Target, mouse StAR-related lipid transfer protein 4 (Stard4): ASISTKLQNTLIQYHSIKEDEWRVAKKVKDVTVWRKPSEEFNGYLYKAQGVMDDVVNNVIDHIRPGPWRLDWDRLMTSLDVLEHFEENCCVMRYTTAGQLLNIISPREFVDFSYTVGYEEGLLSCGVSVEWSETRPEFVRGYNHPCGWFCVPLKDSPSQSLLTGYIQTDLRGMIPQSAVDTAMASTLANFYSDLRKGLR

Starting nanobody (VHH): QVQLVESGGGLVQAGGSLRLSCAASGFRFSNYAMGWYRQAPGKQRELVAAITSSGSTTYGDFVKGRFTISRGNAKNTVYLQMNSLSVEDTAVYYCARGFTFYWKGTYEVYFDYWGQGTQVTVSS

Co-folded model of the target and the binder:
Amino acid sequence: ASISTKLQNTLIQYHSIKEDEWRVAKKVKDVTVWRKPSEEFNGYLYKAQGVMDDVVNNVIDHIRPGPWRLDWDRLMTSLDVLEHFEENCCVMRYTTAGQLLNIISPREFVDFSYTVGYEEGLLSCGVSVEWSETRPEFVRGYNHPCGWFCVPLKDSPSQSLLTGYIQTDLRGMIPQSAVDTAMASTLANFYSDLRKGLR
Amino acid sequence: QVQLVESGGGLVQAGGSLRLSCAASGFRFSNYAMGWYRQAPGKQRELVAAITSSGSTTYGDFVKGRFTISRGNAKNTVYLQMNSLSVEDTAVYYCARGFTFYWKGTYEVYFDYWGQGTQVTVSS
Repeated sequence: ASISTKLQNTLIQYHSIKEDEWRVAKKVKDVTVWRKPSEEFNGYLYKAQGVMDDVVNNVIDHIRPGPWRLDWDRLMTSLDVLEHFEENCCVMRYTTAGQLLNIISPREFVDFSYTVGYEEGLLSCGVSVEWSETRPEFVRGYNHPCGWFCVPLKDSPSQSLLTGYIQTDLRGMIPQSAVDTAMASTLANFYSDLRKGLR
Repeated sequence: QVQLVESGGGLVQAGGSLRLSCAASGFRFSNYAMGWYRQAPGKQRELVAAITSSGSTTYGDFVKGRFTISRGNAKNTVYLQMNSLSVEDTAVYYCARGFTFYWKGTYEVYFDYWGQGTQVTVSS
């Protein structure tokens, strides 16, 4: 099976994890962030869920690699598509701003990205790839299998339910409490920033 | 435009040696995994060797220490040194480019581009 298929199946497996395996990490308005220990690295797999006031295609088009991402995502500071494959997959390099008064310095990631249909909606998922070229102003992080499920809201077709699974190894020498705080806050802020970008 | 051009194939007697080269252009060579596949008539393509951008190597089970993959990043070239060749090594050998994913404690490579191949024929 291709890496795209492995990635998709892994995200579907995460989407099937039973509610009692998750612990709540943060709630902000109608967005809940949960976590559980990651099986991929010494850290956490985070789950986030909230309703978006837009249709699936537009929500995912603002998340996947494309022209809109830097307009709304205040954490992401640059995005370059390094390689296009087929219409729905690429390799991208992106950077993030410093966090917690630069306790977490700016990071860069090089990720394979794949978007595919899921039920009546879409799944946009990714995983970091080996990329030897580095830049001194960034710490190279690593995204373990991650992604966003977006499906229409059953009784409100102009809205969608957005569920994300994120497990990021930020690398470097960062206190664990700072990592945990940054991850939960980033996911909550992702929703609020995306909602503003969709207006 | 991505190009992979193999060379160094030909006819060799059993027990002999051959060195294949693959000249790459049109991409940032040092960032990619590279590999060699082979295909004999009537058979499926099979992995001969792979080398990651960091230099880690993997070989097909049939290689049994006889072949060595290496890369020259300054020359944008990947090599396959083949020693102790037997008739069963007769095949078209293909250069390939790909990406390396570190997944659940293992390296996996997704090869996305292939050269035209070079024929290796081992005579008894």

The site combines a hydrophobic patch (target I3, F85, V91, F112, V127) with an acidic loop running from V129 to E133, and target K6, E40 and E83 add further charges. Numbering is sequential along each chain, not by an antibody scheme. All structures and effects on binding here are computed rather than measured.

The first step is S53→N in CDR2, where the serine hydrogen-bonds to target E130. It is predicted to be neutral, so the starting design remains the incumbent. Asparagine bonds to the E130 backbone while binder S54 loses its bond to that residue, probably an even trade.

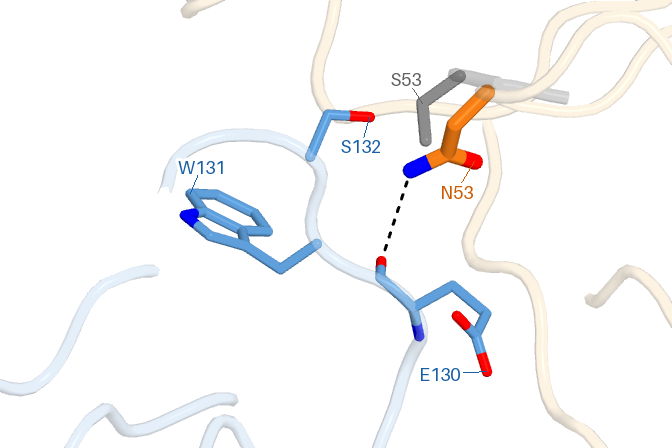
S53→N beside target E130, W131 and S132, with the old side chain gray, the new one orange and target residues blue. Dashes in these pictures mark polar contacts in a single prediction; the text follows the consensus of the predictions, so the two can differ.

G105→S alters a CDR3 residue with no lasting target contact. It scores about level with the incumbent and is dropped. Serine finds no partner either, although binder W103 shifts from target L7 to T10.

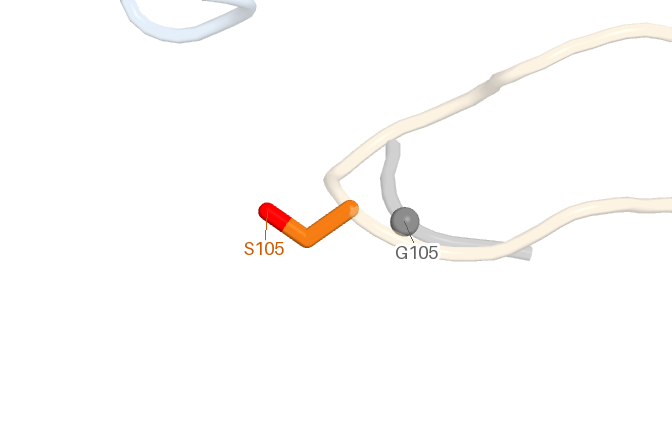
G105→S, with no target residue near enough to draw.

Y32→G + T100→S replaces a CDR1 tyrosine that bonds to target E83 and rests against W131, and a CDR3 threonine paired backbone to backbone with target E130. Predicted binding is much weaker, and the pair is discarded. S100 keeps the pairing and adds a hydrogen bond, but G32 loses the tyrosine's contacts. The missing ring is the likelier cause, though neither substitution is tested alone.

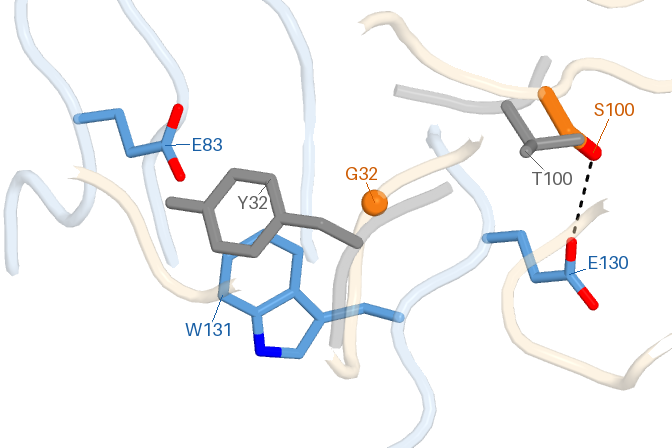
Y32→G + T100→S with target E83, E130 and W131.

Next is R28→T + K104→G. In CDR1, R28 forms a salt bridge with target E133 but lies near target R93; in CDR3, the K104 backbone bonds to target E40. The pair comes out ahead in the prediction and becomes the incumbent. T28 has no stable contact, and G104 keeps the backbone bond. Relief of repulsion from R93 could explain the gain, as could glycine's conformational freedom.

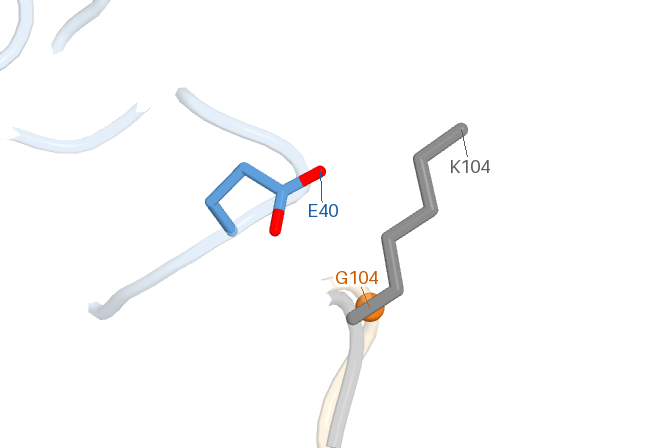
K104→G with target E40.

In S30→R + G105→S, the CDR1 serine bonds through its backbone to target S132, while the glycine has no steady partner. This design outperforms the incumbent in silico and replaces it. R30 keeps the bond and lies against target E133, and S105 stays unengaged. Binder S53 and S54 gain hydrogen bonds to the acidic loop, so better seating of CDR2 may contribute.

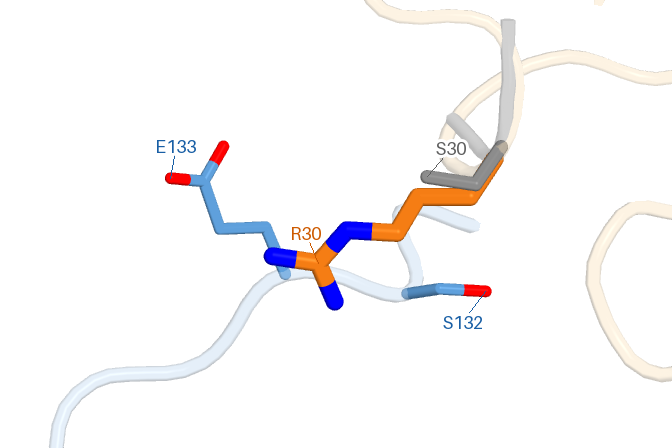
S30→R with target S132 and E133.

R30→S + Y102→Q removes that arginine from target E133 and replaces a CDR3 tyrosine that bonds to target E130 and leans on Y142. Predicted binding is essentially unchanged, and the incumbent stays. Both positions retain their backbone bonds, and Q102 touches target Y142 and H144, perhaps offsetting its lost E130 bond.

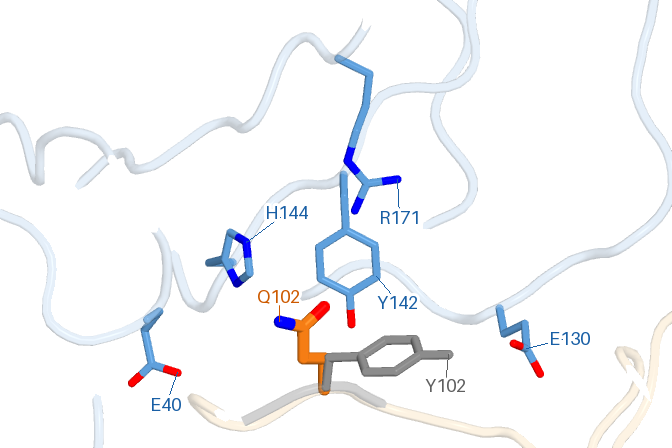
Y102→Q with target E40, E130, Y142, H144 and R171.

Y102→Q alone changes the same contacts with target E130 and Y142. It too is predicted to be neutral and is not kept. Glutamine again trades E130 for target H144. Since the result is similar with either residue at binder position 30, the arginine alone probably does not explain the earlier gain.

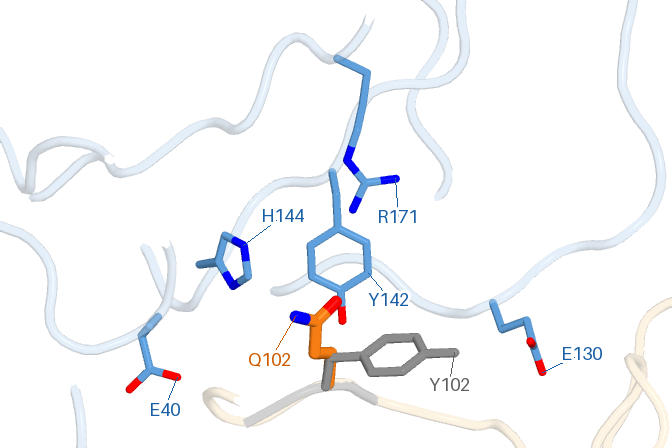
Y102→Q as a single substitution, with target E40, E130, Y142, H144 and R171.

S53→N + Y102→K + Y107→W changes a serine now bonded to target E130 and S132, the tyrosine on target Y142, and a CDR3 tyrosine without steady contact. The prediction is roughly a tie, leaving the incumbent in place. N53 holds only S132, K102 lies against target Y142 and H144, and W107 meets E130. New packing may balance the hydrogen bonds lost at E130.

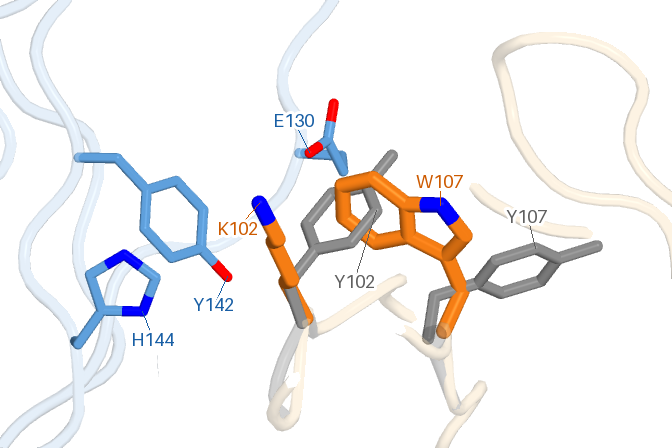
Y102→K + Y107→W with target E130, Y142 and H144.

S53→N + Y102→K + T106→Y again changes those partners of target E130, along with an unengaged CDR3 threonine. It performs comparably in silico and is set aside. N53 bonds to target S132 and the E130 backbone, and Y106 finds no partner. K102 retains just its backbone bond to target Y142, suggesting that the ring is dispensable.

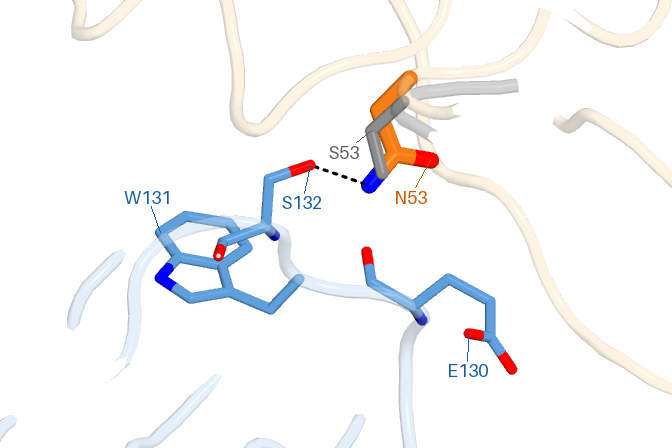
S53→N with target E130, W131 and S132.

S53→N + T100→V + Y102→K instead includes the threonine lying along target E130. Predicted binding hardly moves, so nothing is carried forward. Valine preserves both the packing and the backbone pairing, which seem to matter more here than a hydroxyl.

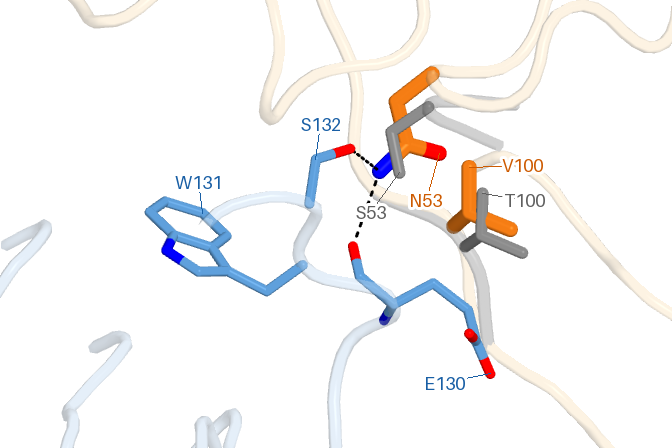
S53→N + T100→V with target E130, W131 and S132.

D112→M replaces a CDR3 aspartate that sits against target F85. Predicted binding is slightly stronger, making this the incumbent. Methionine reaches both target F85 and F112. A flexible nonpolar chain plausibly suits these rings better than a carboxylate, particularly with target E83 nearby.

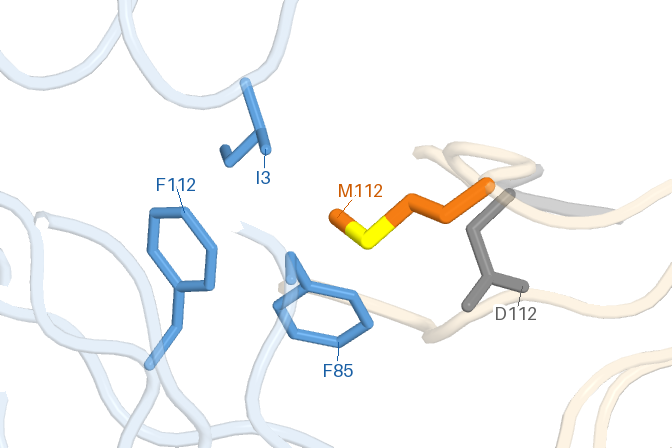
D112→M with target I3, F85 and F112.

T52→M changes a CDR2 residue that only grazes target E130. It is predicted to be deleterious and is rejected. Methionine makes no more contact than threonine, while binder S53 and S54 lose hydrogen bonds to the acidic loop. The longer side chain may displace its neighbors.

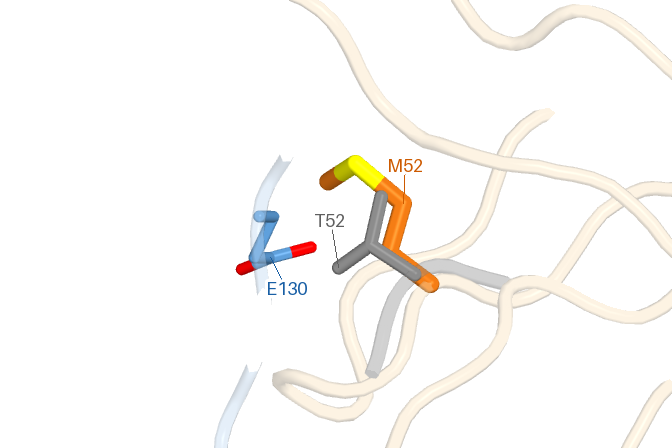
T52→M with target E130.

S53→N + Y102→K + M112→D alters the contacts with target E130, S132 and Y142 and takes methionine off the target phenylalanines. It scores about even with the incumbent, which stays. N53 still engages the loop, K102 keeps its backbone bond, and D112 loses target F112 and sits near the like-charged E83. The tie fits a small contribution from methionine.

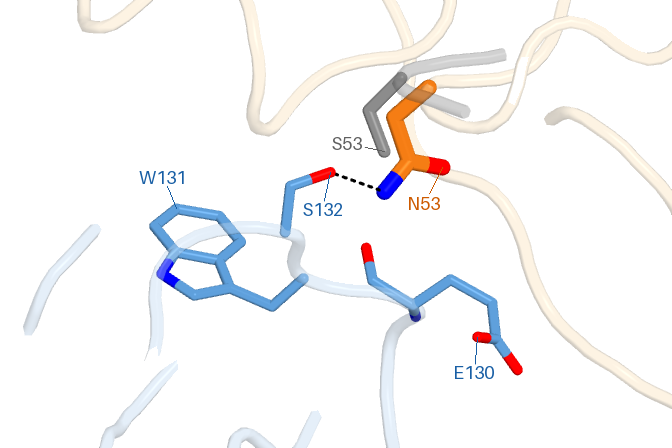
S53→N with target E130, W131 and S132.

G104→H + M112→D replaces the glycine bonded to target E40 and the methionine on target F85 and F112. It comes out far behind in the prediction and is discarded. H104 keeps the backbone bond and even adds a hydrogen bond to E40, while D112 again neighbors target E83. Aspartate has cost little elsewhere, so histidine is the likelier cause, perhaps through loop strain; its contacts do not explain the drop.

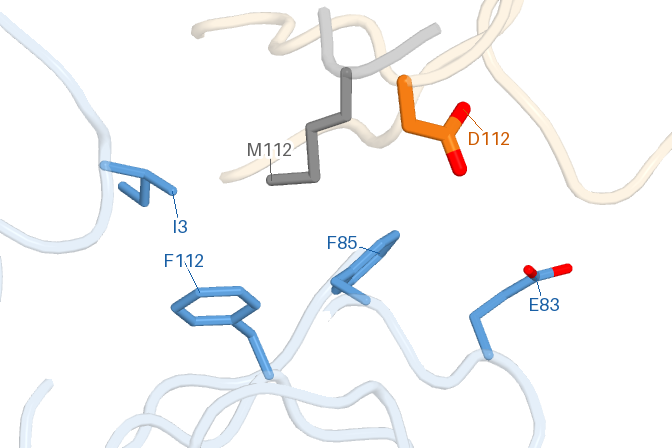
M112→D with target I3, E83, F85 and F112.

The best design carries R28→T + S30→R + K104→G + G105→S + D112→M. Its interface is confidently modeled, and its predicted binding is much stronger than that of the start.

Final nanobody: QVQLVESGGGLVQAGGSLRLSCAASGFTFRNYAMGWYRQAPGKQRELVAAITSSGSTTYGDFVKGRFTISRGNAKNTVYLQMNSLSVEDTAVYYCARGFTFYWGSTYEVYFMYWGQGTQVTVSS

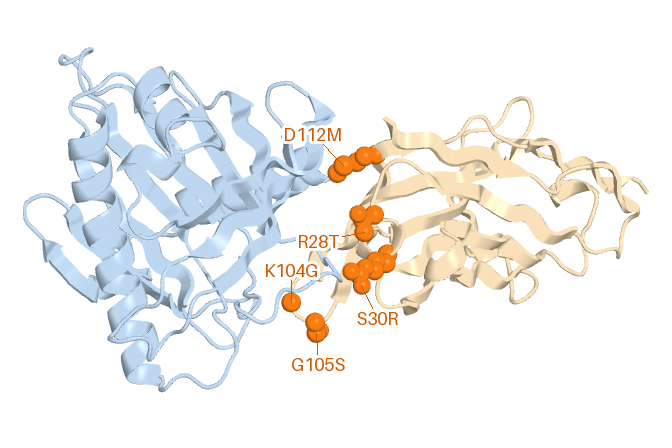
The final complex, with the target pale blue, the binder pale orange and side chains that differ from the start as orange spheres.

The predictions favor a binder that covers the hydrophobic patch with CDR3 aromatics (F99, F101, W103, Y110), flanked by salt bridges from R97 to target E83 and from E108 to target K6. These positions are never varied, so their importance is inferred from contacts. The acidic loop is held by hydrogen bonds from binder N31, S53 and S54 and from the backbone at positions 30 and 100.

They also favor keeping binder Y32 against target E83 and W131, glycine at 104 together with threonine at 28, and, modestly, methionine at 112. R30 and S105 help as a pair, with neither clearly responsible. Position 53 accepts asparagine, and 102 accepts glutamine or lysine. Avoid methionine at 52 and, on the evidence of paired substitutions, glycine at 32 and histidine at 104.